Designing a minibinder against a transcriptional regulatory protein

The surface that this binder covers on its target, a transcriptional regulatory protein, is mainly one face of a helix and a neighbouring loop, with hydrophobic side chains among charged ones. A 64-residue minibinder lays two helices against it.

Target: MGEGANGNYQVMIVDDDFRVGALHADMVNSIPGFQALEPVQDPRMVPKLVASLKPDLLLLDLYLPHVSGIELLRELDVDAIMISAATEPKNISNAIRHGALAFIIKPFDAKTLSSKLKGWARYRRQLTGVTEFNQQGVDRLFKALQGGEETVPSVGTAPTEQAVLSCVKEASEPLSVAEVAEAVGVARATAQRYLAALVANDALELQLGYGTRGRPEHRYVAR

Starting binder: SSEKFRRWLRNEAIMDVLFKEMIRLYQEYERLKAEGAPPEEYEAVMAELEKIRPVYKRLVRENQ

The predicted pose of the binder on its target:
Amino acid sequence: MGEGANGNYQVMIVDDDFRVGALHADMVNSIPGFQALEPVQDPRMVPKLVASLKPDLLLLDLYLPHVSGIELLRELDVDAIMISAATEPKNISNAIRHGALAFIIKPFDAKTLSSKLKGWARYRRQLTGVTEFNQQGVDRLFKALQGGEETVPSVGTAPTEQAVLSCVKEASEPLSVAEVAEAVGVARATAQRYLAALVANDALELQLGYGTRGRPEHRYVAR
Amino acid sequence: SSEKFRRWLRNEAIMDVLFKEMIRLYQEYERLKAEGAPPEEYEAVMAELEKIRPVYKRLVRENQ
């Protein structure tokens, strides 16, 4: 199952506190590529709503009245990420055993949620168009599900990252690593690291182009 | 138009401030619950969040 008609993955949030569910929906909606459906407060409605609305992903609270999140996970044929304040090893192992693709501990910030959603999106995209995997391909699926944006830890500060992003956004043409490094005033290795992080965060797009003397090279453009 | 773009930018800046505050209040709410604080304490935090959220949602709609 791919992105929705407008290019957004549809996320169903299940939480018995409608105020918390609404906030989680706001977080999902703040992340490019994702759209929250109206949160579901009554977990007994989830199977019917999954069947009718066909979400791409559930954000599913582990502790729900009347029905456990684990039981919903087991009975539904839809990807799920668990959200819970509960950290006991048994709850985490049960979620994994029953197919949860990630587990987020409450409380969390939008960055944590974004990391897990983007990891899931990479996982979902890697499944598309492939008829079979080799071992390396399978390993990449599991790595994607760990979350994270395949970014190297930032070495500089936010101002340097902003400078790199602005440089590419303001350019009339796609830029090479060398061109970004010169424009921002940093070493080539530093520019490469920020550009890779920005591509991983979907702020920039990597293109193959021709540089000086006609050699293929990576070029970057704002999304 | 230039005026429409400036309004859009102003709204984005306010939304960013409000969103960060909403997240801080959510985290405080959940932390207090996990620590076993009296309900009147963590519900007061949620009440502040609920005052901010409608303003945030209105700005989101305006910038759509």

Every structure and effect here is a model's prediction, untested by experiment. Each step makes substitutions in the binder and is compared with the working design, the best so far.

1. Binder F19 rests on target D26, M27, S30 and A110, binder E43 forms a salt bridge with target R19, and binder Y56 lies against target D26. Does F19L/E43L/Y56Q increase binding, decrease it or leave it unchanged? Prediction: greatly decreased. No reliable pose emerges. Losing two aromatic rings and a charge pair may be too much, but their shares cannot be separated.

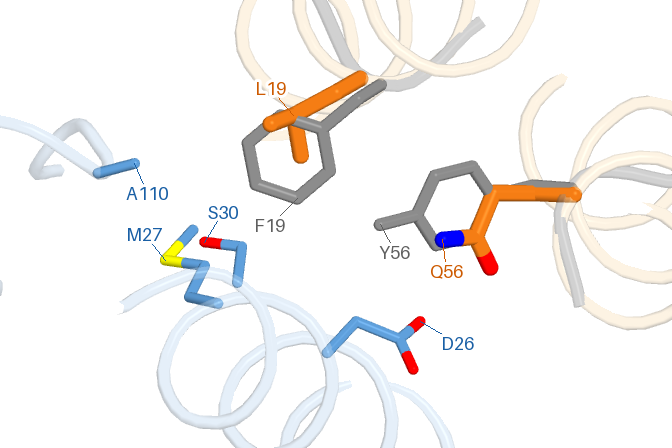
F19L and Y56Q on the earlier pose near target D26, M27, S30 and A110, with old side chains gray, new ones orange and target residues blue. Dashes in these pictures mark polar contacts in a single prediction; the description keeps to bonds found in a majority of the models.

2. Binder L49 only grazes target L23. Would ordering L49M give us a better binder? Prediction: no, a worse one. Methionine does pack on L23, but the pose shifts, binder Y26 leaves target F108, and binder Y29 loses its hydrogen bond to target R19. The local gain seems to cost more elsewhere.

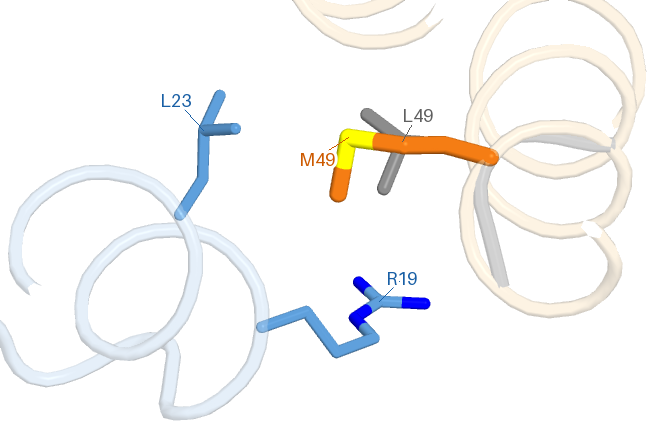
L49M near target R19 and L23, with the old binder laid onto the new pose.

3. Binder E12 has no steady contact with the target. True or false: E12Q weakens binding. Prediction: false, binding barely shifts. Glutamine makes no lasting contact either, so this charge appears to matter little. We keep E12.

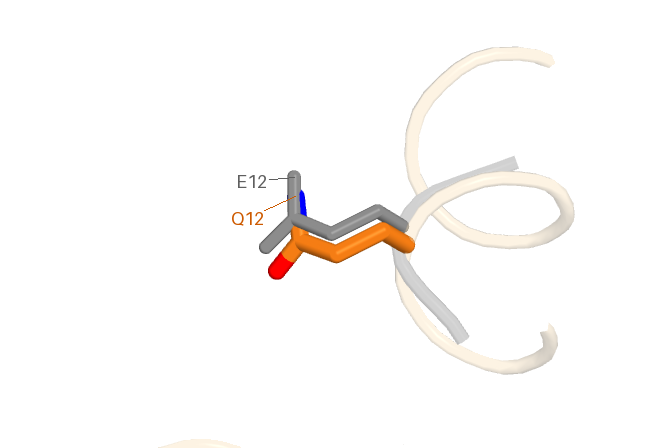
E12Q, with no target residue close enough to draw.

4. Binder D16 also lacks a steady partner. After D16E, does binding go down? Prediction: no, it stays about level. The longer side chain keeps its charge and still finds no partner. The starting binder remains the working design.

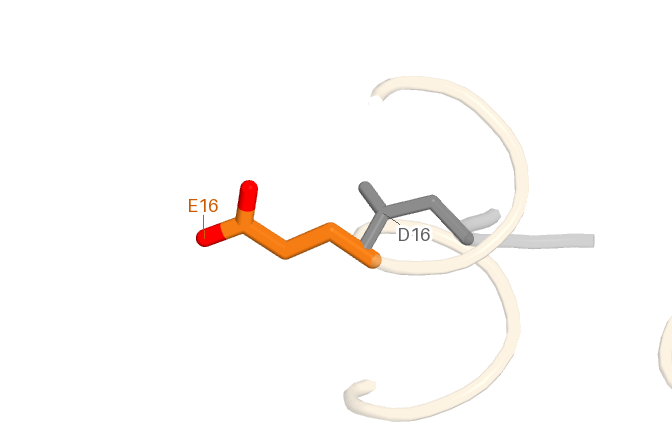
D16E, with no target residue within drawing range.

5. Binder E43 pairs with target R19, and binder E50 packs on it. Binder R53 touches target A22 and pairs with target D26. How should we classify binding after E43L/E50Q/R53M? Prediction: sharply decreased. The model cannot place the binder with confidence, plausibly because both salt-bridging side chains lose their charge.

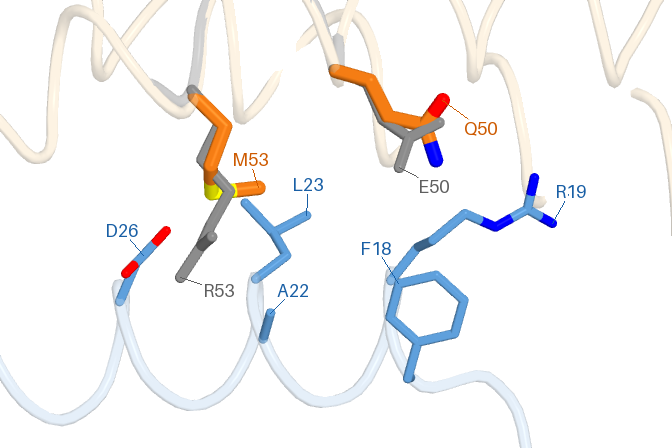
R53M and E50Q on the earlier pose, near target R19, A22 and D26.

6. Return to binder D16, without a partner, F19, on target D26, M27, S30 and A110, and E50, on target R19. Is D16E/F19M/E50M worth ordering? Prediction: yes, a better binder, and our new working design. Binder M19 covers D26 and M27, M50 packs on R19, and E16 stays free. The pose shifts: binder I23 gains target A110, binder M22 slips from target L23, and binder Y26 trades target M27 and F108 for V20. Since D16E alone changes little, the flexible methionines probably account for the gain, though neither is tested separately.

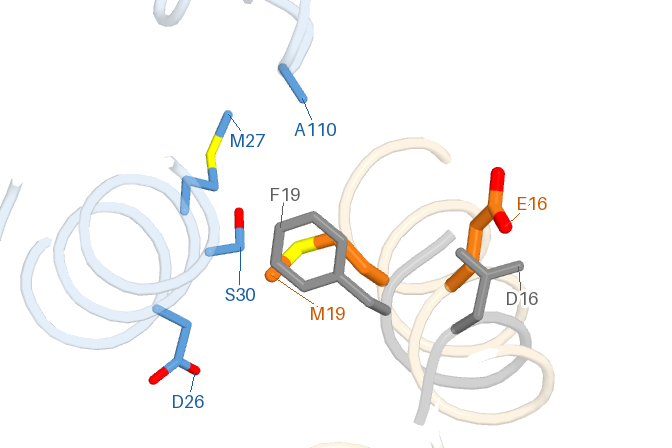
F19M and D16E, shown with target D26, M27, S30 and A110.

7. Binder M19 sits on target D26 and M27, binder Q27 sits on target P107, and binder L49 brushes target L23. True or false: M19L/Q27V/L49M weakens binding. Prediction: false, it becomes stronger, and we carry all three forward. Binder V27 keeps P107 and M49 packs on L23, while L19 touches the target only lightly. Binder Y26 and Y29 lose hydrogen bonds to target H24 and D17, respectively. Nonpolar valine may suit the proline ring. L49M is unfavorable alone in step 2, so either its setting matters or its companions outweigh it.

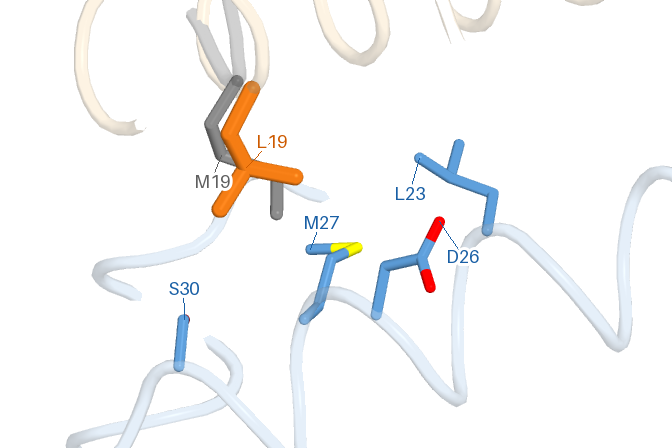
M19L beside target L23, D26, M27 and S30.

8. Binder M22 skims target L23 and D26, binder E30 now just packs on target P107, and binder M50 lies on target R19. Does binding fall after M22N/E30L/M50W? Prediction: yes, steeply. No dependable pose remains to explain why. Tryptophan might crowd R19, or polar asparagine might sit poorly beside L23.

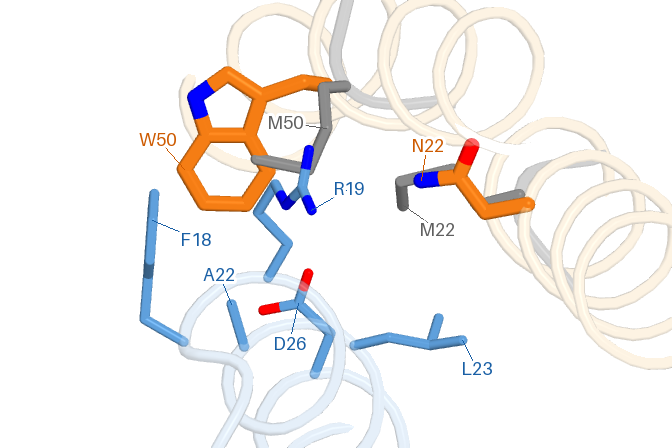
M50W and M22N near target R19, A22, L23 and D26.

9. Binder V27 meets target P107, binder M49 meets target L23, and binder R53 holds target A22 and D26. Is binding increased, decreased or unchanged by V27Q/M49F/R53H? Prediction: greatly decreased. Binder Q27 keeps P107, F49 reaches target R19 as well as L23, and Y29 regains target D17. However, binder H53 leaves A22 and offers D26 only a hydrogen bond. Shorter and mostly uncharged, histidine is probably a poor replacement for arginine here.

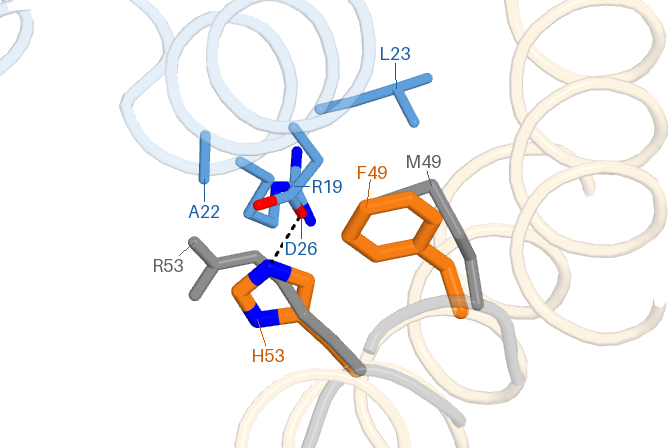
R53H and M49F beside target R19, A22, L23 and D26.

10. Binder L19 lightly touches target L23, D26, M27 and S30, binder I23 packs on target M27 and D109, and binder E30 on target P107. Would L19V/I23Y/E30Q give us a better binder? Prediction: no, a far worse one. Its placement is uncertain. Tyrosine may be too large for the space isoleucine fills, but it is only one of three suspects.

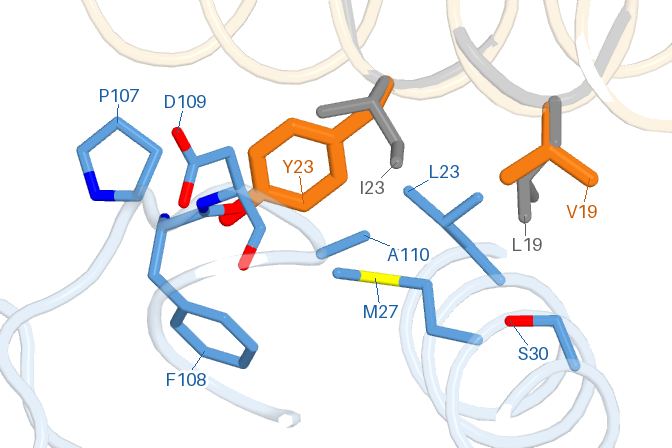
I23Y and L19V on the earlier pose, near target M27, S30, D109 and A110.

11. Binder I23 contacts target M27 and D109, binder Y26 covers target V20, L23 and P107, and binder V27 also touches P107. True or false: I23G/Y26D/V27Y weakens binding. Prediction: true, and by a wide margin. No convincing pose is found. Glycine removes a side chain and can loosen a helix, while aspartate brings charge to a hydrophobic patch. Both could contribute.

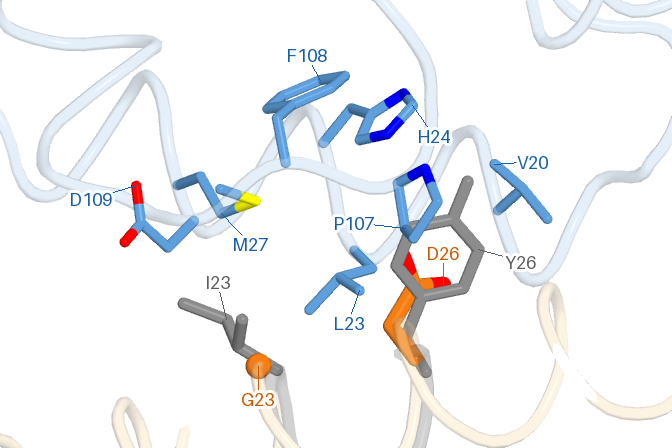
Y26D and I23G on the earlier pose, near target V20, L23, M27 and P107.

12. Binder I23 still rests on target M27 and D109, and binder E30 on target P107, while binder K57 pairs with target D26. Does binding go down with I23H/E30H/K57R? Prediction: yes, it goes down. Yet all those contacts persist, and binder H23 adds packing and a hydrogen bond to the backbone of target F108. Binder L19 settles on target D26, and binder Y26 exchanges target V20 for H24. The contacts do not explain the decline, although partly burying polar histidines may carry a cost.

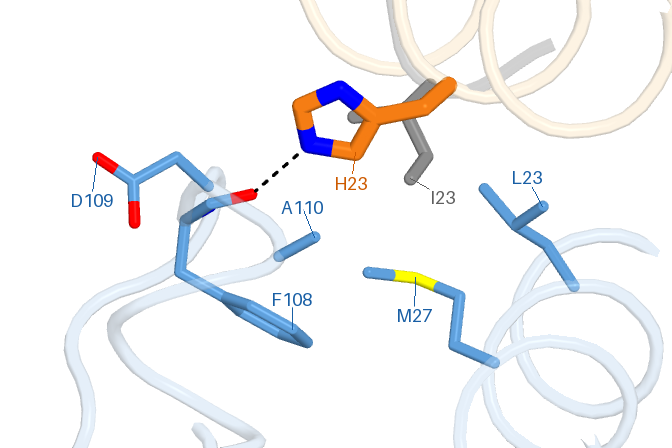
I23H beside target M27, F108 and D109.

13. Binder E30 packs on target P107 alone. How should we classify binding after E30F? Prediction: increased, and the substitution joins the working design. Phenylalanine spans target V20, K106 and P107. Binder Y26 gives up V20 but recovers target M27 and H24, hydrogen bond included. The broad ring probably covers valine, proline and the lysine's hydrocarbon stem better than glutamate can.

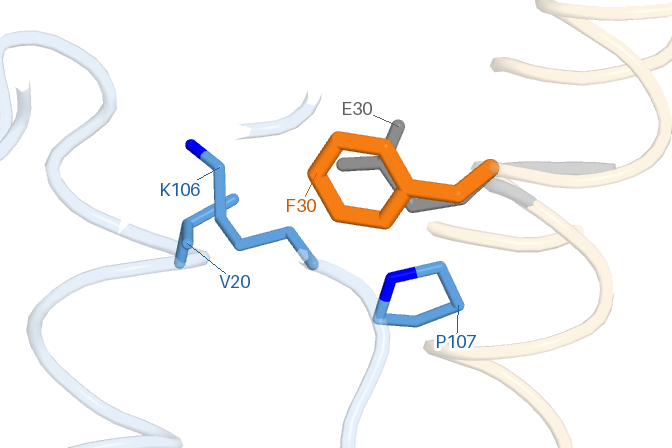
E30F beside target V20, K106 and P107.

14. Binder I23 touches target M27 and D109, binder V27 touches target P107, and binder R53 engages target A22 and D26. Should we order I23L/V27Q/R53H for stronger binding? Prediction: no, it is a much worse binder. Binder Q27 retains P107, but binder L23 loses D109, binder Y26 loses M27, and H53 again makes only a hydrogen bond to D26. V27Q and R53H also occur together in step 9, which casts suspicion on the pair without isolating either.

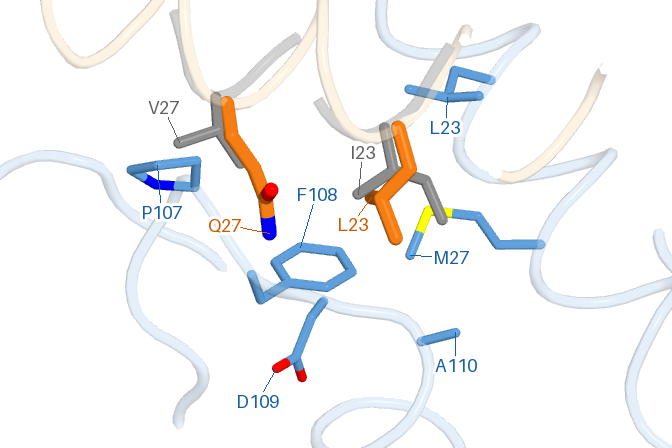
I23L and V27Q near target M27, P107 and D109.

15. Binder Y26 packs on target L23, H24, M27, P107 and F108, and hydrogen-bonds to H24. True or false: Y26G weakens binding. Prediction: true, it becomes weaker. Glycine scarcely reaches target L23, and binder M22 takes up that residue as binder M49 loses it. The tyrosine apparently fills the space between the target's helix and loop, which glycine cannot do.

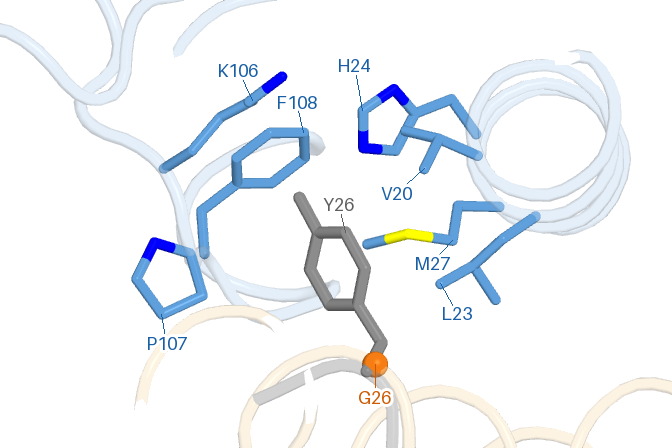
Y26G among target L23, H24, M27, P107 and F108.

The best design comes from step 13 and carries D16E/F19L/Q27V/E30F/L49M/E50M. It is predicted to bind far better than the starting binder, with a confidently modelled interface.

Final binder: SSEKFRRWLRNEAIMEVLLKEMIRLYVEYFRLKAEGAPPEEYEAVMAEMMKIRPVYKRLVRENQ

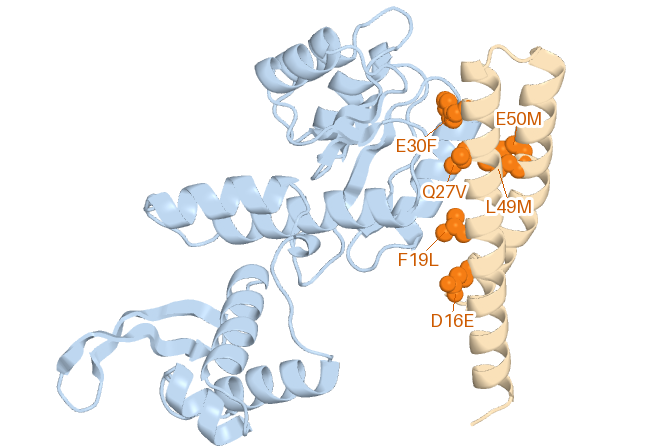
The final complex, with the target pale blue, the binder pale orange and side chains that differ from the start as orange spheres.

What does this target want? On the binder's first helix, the predictions favor aromatic rings at Y26, between target L23, H24, M27 and the loop, and at F30, over target V20, K106 and P107. Single substitutions support both. Compact hydrophobic side chains accompany them, with binder I23 on target M27 and D109 and binder V27 on P107.

On the second helix, the favored pattern is complementary charge: binder E43 facing target R19, and binder R53 and K57 facing target D26, with Y56 packed alongside. Binder M46 and M50 lie on R19 and M49 on target L23. This evidence is less direct, coming largely from contacts and combined substitutions.

The predictions argue against removing the ring at binder position 26 and, more tentatively, against neutralizing the salt bridges or replacing binder I23. Small changes at binder positions 12 and 16 offer little, and an added contact is no guarantee of a gain, especially if the pose shifts.